Q: The target is a YolD-like family protein from Kroppenstedtia pulmonis: MNLDRFHLSHWKDLSFEERLKALQDLEHHYAKVQGRKPRNVESEKMPGLNYMGYYDPSQDIIKINEDHIKQDDFHYCCVETVIHEGRHAYQEE

The starting minibinder is: MTEEELITEFIKRLEKASIELAEKFGGGIYNSPEGDEHYRSNPEYIEAAQDLAQEIYDELKEEAKQ

In silico complex, binder last:
Amino acid sequence: MNLDRFHLSHWKDLSFEERLKALQDLEHHYAKVQGRKPRNVESEKMPGLNYMGYYDPSQDIIKINEDHIKQDDFHYCCVETVIHEGRHAYQEE
Amino acid sequence: MTEEELITEFIKRLEKASIELAEKFGGGIYNSPEGDEHYRSNPEYIEAAQDLAQEIYDELKEEAKQ
């Protein structure tokens, strides 16, 4: 995994699917750091930019605001959301 | 520092900073999934979360040059 993908100079050139893959790779790495099972990271259309994401314990997945992934200037918010929701996933174990 | 070590350090710093940010805005040490996370919809929180990750990234990239 390459940390540079999260810098705006690289992130801006990534497709939506490449951005989602980068966030998935981040989750996989975070799960290893925590000693837990990695969860699937998926996007979800949310009502506005003031929604970050959530961990869904029923599906056991991490959801990121689709509009945060699409916009170039929310890339670090996406990153922080993965870490935050990974903490919720850990709390469920 | 290997790429794996760099990513691990980024994650560890971000985790600690994310917990501290949540506490600053009235969240708990470990926010409950069903708990009160209204603070995350605050524009000031969202902006701070963006700045926080950027600051950690920049710090680590600078350290990696040394």
């Amino acid at each position: 995994m390459n940390l540079d993908r999260f810098h705006l100079s690289h992130w801006k050139d990534l497709s939506f699917e490449e951005r989602l893959k980068a966030l998935q790779d981040l989750e996989h790495h975070y799960a290893k750091v925590q000693g837990r099972k990695p969860r699937n990271v998926e996007s979800e259309k949310m009502p506005g930019l003031n929604y970050m994401g959530y961990y869904d314990p029923s599906q056991d997945i991490i959801k990121i605001n689709e509009d945060h992934i699409k916009q170039d200037d929310f890339h670090y918010c996406c990153v922080e959301t993965v870490i935050h929701e990974g903490r919720h996933a850990y709390q469920e174990e | 520092m290997t790429e794996e070590e760099l990513i691990t350090e980024f994650i560890k710093r971000l985790e600690k900073a994310s917990i501290e940010l949540a506490e600053k805005f009235g969240g708990g040490i470990y926010n409950s999934p069903e708990g009160d996370e209204h603070y995350r919809s605050n524009p000031e929180y969202i902006e701070a979360a963006q700045d926080l990750a950027q600051e950690i990234y920049d710090e680590l990239k600078e350290e990696a040059k040394q």

Where does it sit?

A: Its first helix lies against the target's Leu3, His29 and Ile83, its loop meets target Glu80 and His84, and its second helix covers target Tyr76. None of these binders has been made or assayed; structures and binding effects alike are predictions.

Q: What does lysine in place of binder Gln54 do in the first trial?

A: Gln54 rests against target Tyr76. The mutation is expected to help, giving the new working design. Lysine keeps that contact, so the local packing doesn't explain the gain.

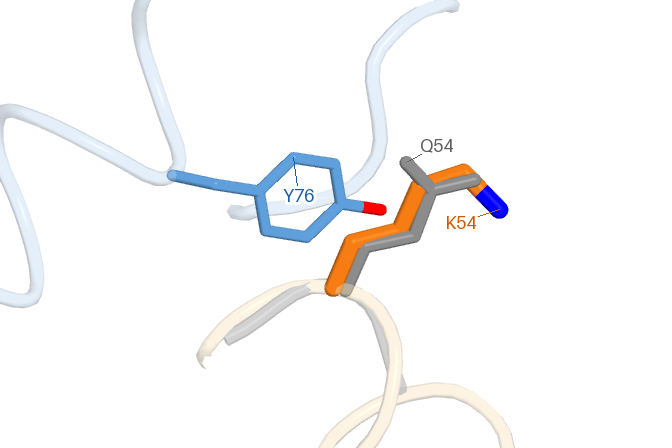
Lysine in place of Gln54 beside target Tyr76, with the old side chain gray, the new orange and the target blue. Dashes in these pictures mark polar contacts in a single prediction; only those that persist from model to model count as bonds in the text.

Q: And phenylalanine in place of Tyr39?

A: Tyr39 only grazes target His84. No real change is expected, and tyrosine stays. Phenylalanine is equally peripheral, suggesting the hydroxyl adds little.

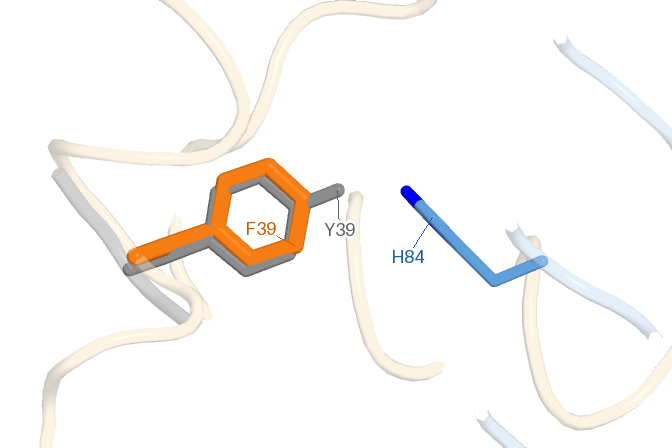
Phenylalanine in place of Tyr39, with target His84.

Q: What about arginine in place of Lys12?

A: Lys12 leans on target Val33. The swap is expected to be neutral and isn't kept. Arginine hardly reaches Val33, so that contact probably matters little.

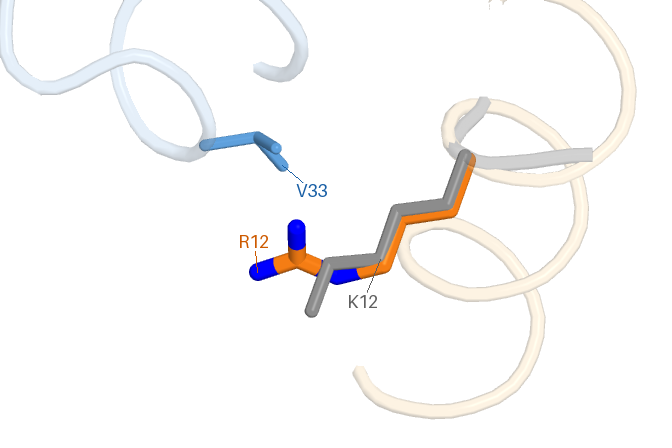
Arginine in place of Lys12, with target Val33.

Q: Methionine in place of Arg40?

A: Arg40 lies against target Met52 and His84, hydrogen-bonds to that histidine and forms a salt bridge with target Glu80. Replacing it is expected to hurt badly, so it stays. Methionine meets target Tyr51 instead, and the binder shifts, probably because an uncharged side chain cannot replace those polar links.

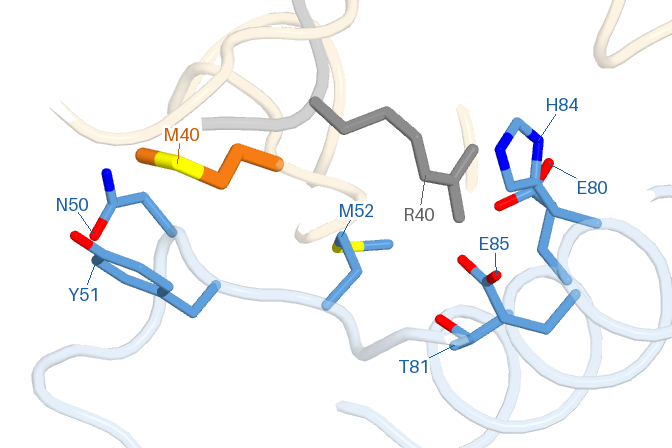
Methionine in place of Arg40, with target Tyr51, Met52, Glu80 and His84.

Q: How about histidine in place of Arg40, with methionine in place of Gln50?

A: Arg40 has the same partners, while Gln50 touches target Phe74, Tyr76 and Cys77 and hydrogen-bonds to the backbone of target Asp73. The pair is expected to hurt greatly and is dropped. In a shifted pose, histidine meets target Asn50 and Tyr51, and methionine keeps the packing without the hydrogen bond. Lost polar contacts at either position could be responsible.

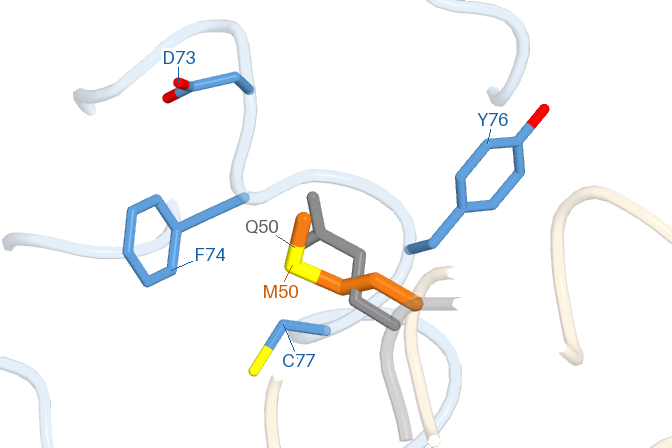
Methionine in place of Gln50, with target Asp73, Phe74, Tyr76 and Cys77.

Q: Alanine in place of Ile7, and arginine in place of Pro33?

A: Ile7 contacts target Met1 and His29; Pro33 has no consistent partner. Together the mutations are expected to help, and both enter the working design. Alanine sits against target Leu3 and His29, while arginine reaches target Tyr54 and hydrogen-bonds to the backbone of target Tyr55. A closer helix fit or the added loop contact may explain it.

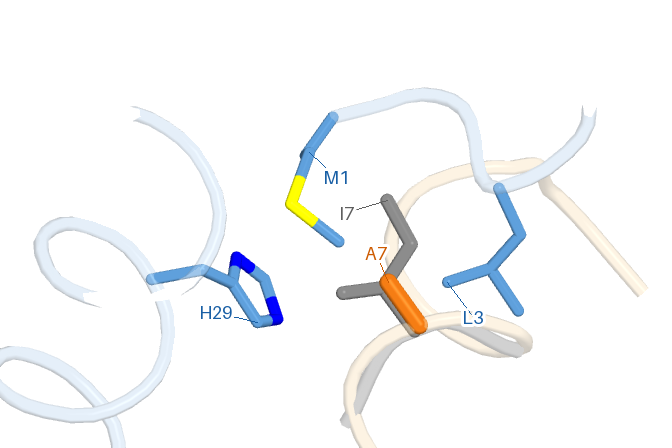
Alanine in place of Ile7, with target Met1, Leu3 and His29.

Q: What follows from aspartate in place of Glu4 and valine in place of Ser41?

A: Glu4 touches target His29 and pairs with the charge of target Lys32; Ser41 brushes target Asn50. This trial is expected to hurt severely, so neither is kept. Aspartate trades the salt bridge for hydrogen bonds to target Met1 and His29. Valine meets target Asn50 and Met52, bonding backbone to backbone with the former. The binder shifts, perhaps at a cost exceeding these gains.

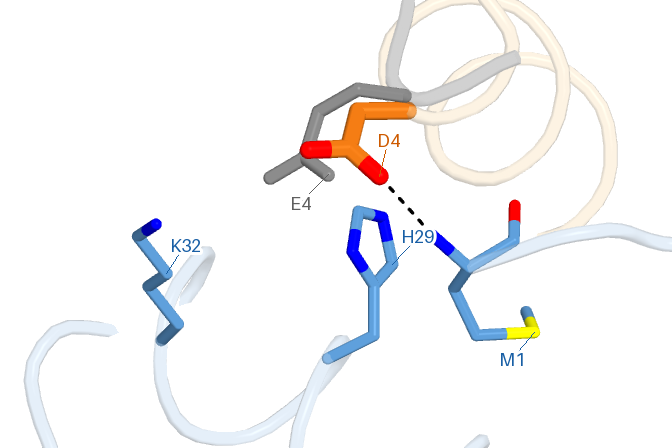
Aspartate in place of Glu4, with target Met1, His29 and Lys32.

Q: Valine in place of Leu6, histidine in place of Arg33 and glutamine in place of Pro43?

A: On the target, Leu6 contacts Leu3, Arg33 holds Tyr54 and Tyr55, and Pro43 meets Asn50. The set is expected to hurt and is discarded. Valine and glutamine only skim those partners, and histidine finds no steady one, so any of these losses could contribute.

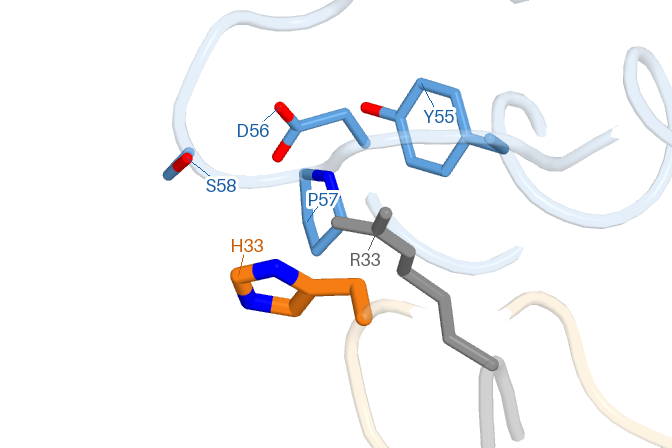
Histidine in place of Arg33, with the old binder overlaid on the new pose near target Tyr55, Asp56, Pro57 and Ser58.

Q: Serine in place of Glu3, plus tyrosine in place of Leu6?

A: Glu3 hydrogen-bonds to target Asn2, beside Leu6 on target Leu3. These mutations are expected to hurt, leaving the working design unchanged. Serine scarcely reaches target Met1, and tyrosine scarcely reaches Leu3, suggesting a looser hold on the target's amino terminus.

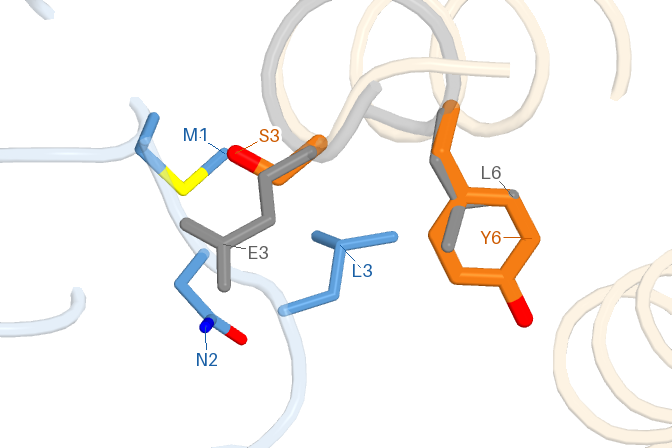
Serine in place of Glu3 and tyrosine in place of Leu6, with target Met1, Asn2 and Leu3.

Q: What does valine in place of Ser41 do alone?

A: Serine lightly touches target Asn50. Even alone, valine is expected to hurt badly and is rejected; it could account for the earlier result with binder Asp4. It packs more fully on Asn50, but binder Asp36 loses its hydrogen bond to target His84. A branched side chain may distort the loop.

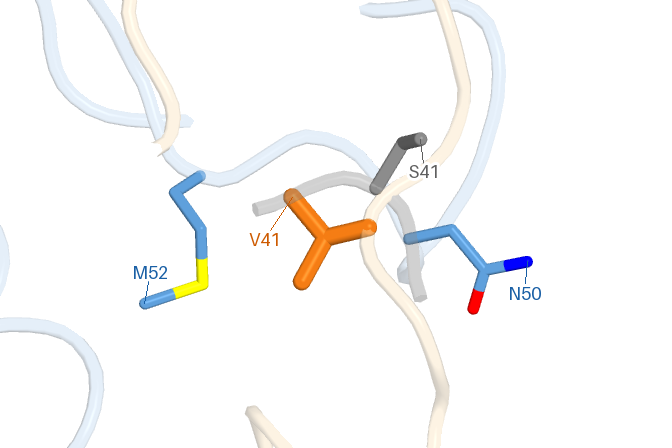
Valine in place of Ser41, with target Asn50 and Met52.

Q: Tyrosine in place of Ile11, leucine in place of Arg33 and valine in place of Tyr57?

A: Ile11 nestles among target Leu26, His29, Tyr30 and Ile83, and Arg33 holds target Tyr54 and Tyr55. Tyr57 contacts target Leu3, His7 and Tyr76, hydrogen-bonding to the Leu3 backbone. The combination is expected to hurt greatly and is dropped. Tyr11 adds contacts, but Leu33 only grazes target His88 and Val57 retains just Tyr76. Those losses, or crowding by Tyr11, may be the cause.

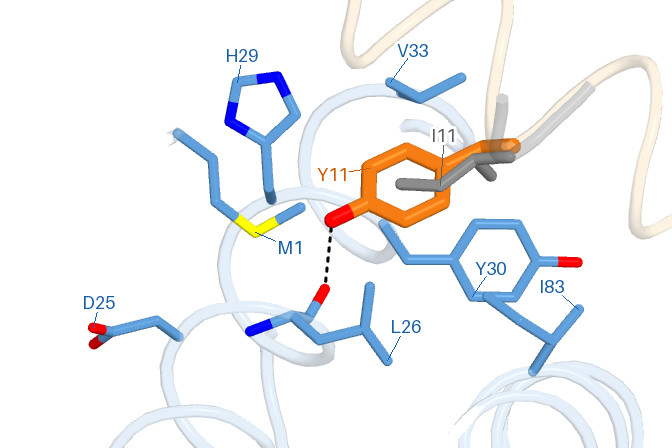
Tyrosine in place of Ile11, with target Leu26, His29, Tyr30 and Ile83.

Q: And aspartate in place of Glu15, with lysine in place of Tyr57?

A: Glu15 hydrogen-bonds to target Tyr30 and lies against target Arg87; Tyr57 sits as before. The pair is expected neither to help nor to hurt, and isn't adopted. Aspartate keeps the hydrogen bond and forms a salt bridge with Arg87, while lysine still spans target Leu3 and Tyr76 but loses the backbone bond. Gains and losses may cancel.

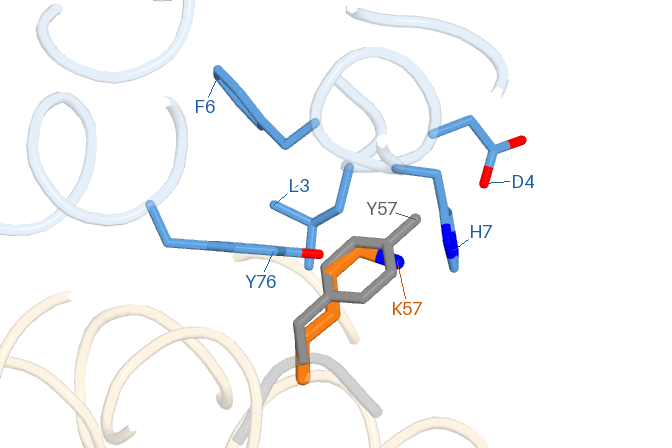
Lysine in place of Tyr57, with target Leu3, Asp4, His7 and Tyr76.

Q: Aspartate in place of Glu15, lysine in place of Asp36 and leucine in place of Arg40?

A: Glu15 meets target Tyr30 and Arg87, Asp36 hydrogen-bonds to target His84 and His88, and Arg40 links target Glu80 and His84. This is expected to hurt severely, and nothing carries forward. Aspartate again pairs with Arg87, but lysine moves to target Tyr54 and leucine to target Tyr51. Losing the loop's polar anchors is the likely cost.

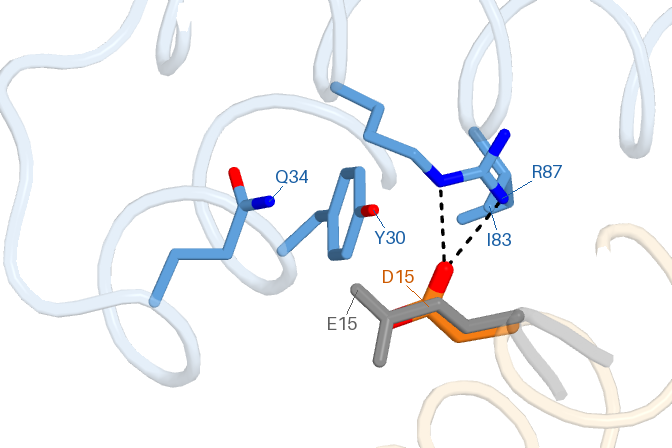
Aspartate in place of Glu15, with target Tyr30, Gln34, Ile83 and Arg87.

Q: Lysine in place of Glu4, with leucine in place of Arg40?

A: The old residues form salt bridges with target Lys32 and Glu80, respectively. Changing both is expected to hurt a great deal, so the working design stands. Lysine just brushes target His29, and leucine keeps only target Met52. The missing charge pairs probably matter.

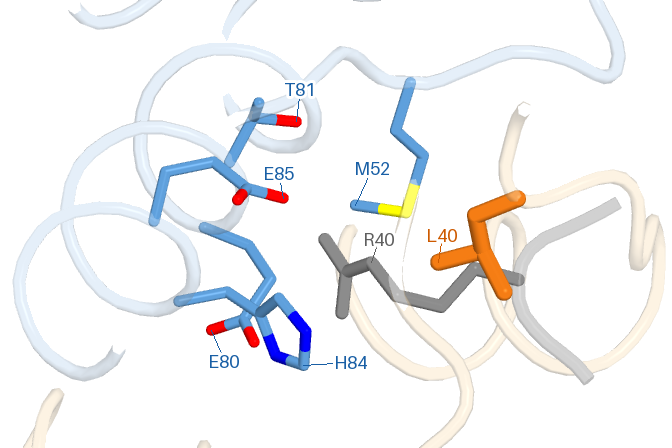
Leucine in place of Arg40, with target Met52, Glu80 and His84.

Q: How about aspartate in place of Glu4, valine in place of Leu14 and serine in place of binder Tyr30?

A: Glu4 contacts target His29 and Lys32, Leu14 covers target Val79, Glu80 and Ile83, and binder Tyr30 touches target Gln91. The trio is expected to help and joins the working design. Aspartate hydrogen-bonds to target Met1 and His29, valine keeps Glu80 and Ile83, and serine skims target Arg87. Binder Glu15 gains a salt bridge with Arg87, and binder Glu37 takes over Asp36's histidine partners. Smaller side chains may let the binder settle, though none can be credited alone.

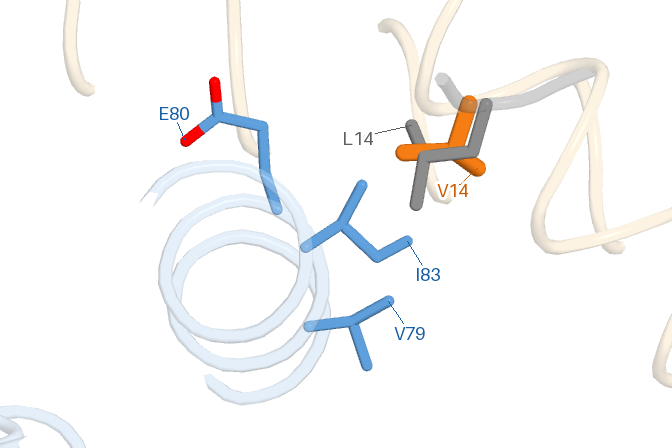
Valine in place of Leu14, with target Val79, Glu80 and Ile83.

Q: And valine in place of Ser41 on this working design?

A: Serine still grazes target Asn50. Once again valine is expected to hurt badly and is rejected. It contacts target Asn50 and Met52, but the pose shifts and binder Glu37 loses its hydrogen bonds to target His84 and His88, again suggesting a displaced loop.

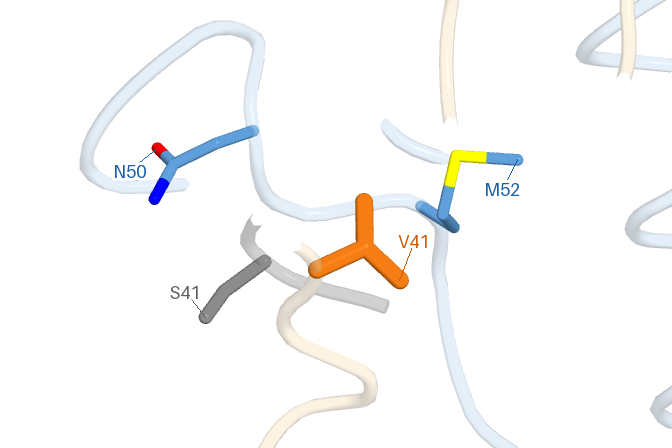
Valine in place of Ser41, beside target Asn50 and Met52.

Q: Which design comes out best?

A: The one carrying Asp4, Ala7, Val14, Ser30, Arg33 and Lys54, predicted to bind far better than the start, with a confidently modelled interface: MTEDELATEFIKRVEKASIELAEKFGGGISNSREGDEHYRSNPEYIEAAQDLAKEIYDELKEEAKQ

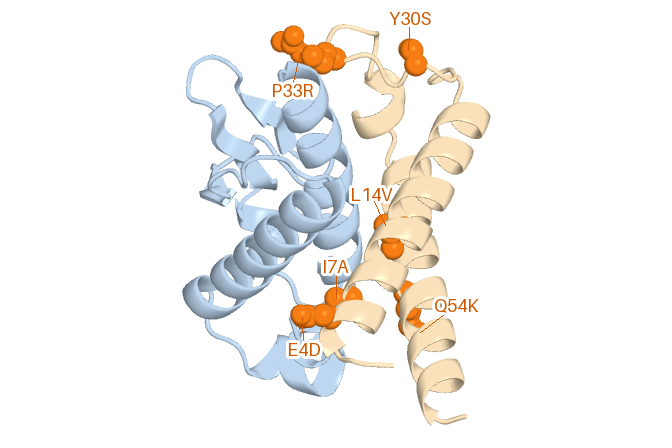
The final complex, with the target pale blue, the binder pale orange and changed side chains as orange spheres.

Q: What does this target want from a binder?

A: The predictions favor arginine at binder position 40, linking target Glu80 and His84, and serine over valine at 41. They favor keeping an acidic loop residue by target His84 and His88. In the best model, binder Leu6, Phe10 and Ile11 supply hydrophobic packing, Glu3, Glu15 and Gln50 supply polar bonds, and Lys54 and Tyr57 cover target Tyr76.

Smaller residues at binder positions 7 and 14, arginine at 33 and a long side chain at 57 look suitable, but only on the evidence of combined mutations. The predictions argue against loosening contact with the target's amino terminus, and most consistently against replacing Arg40 or putting valine at 41.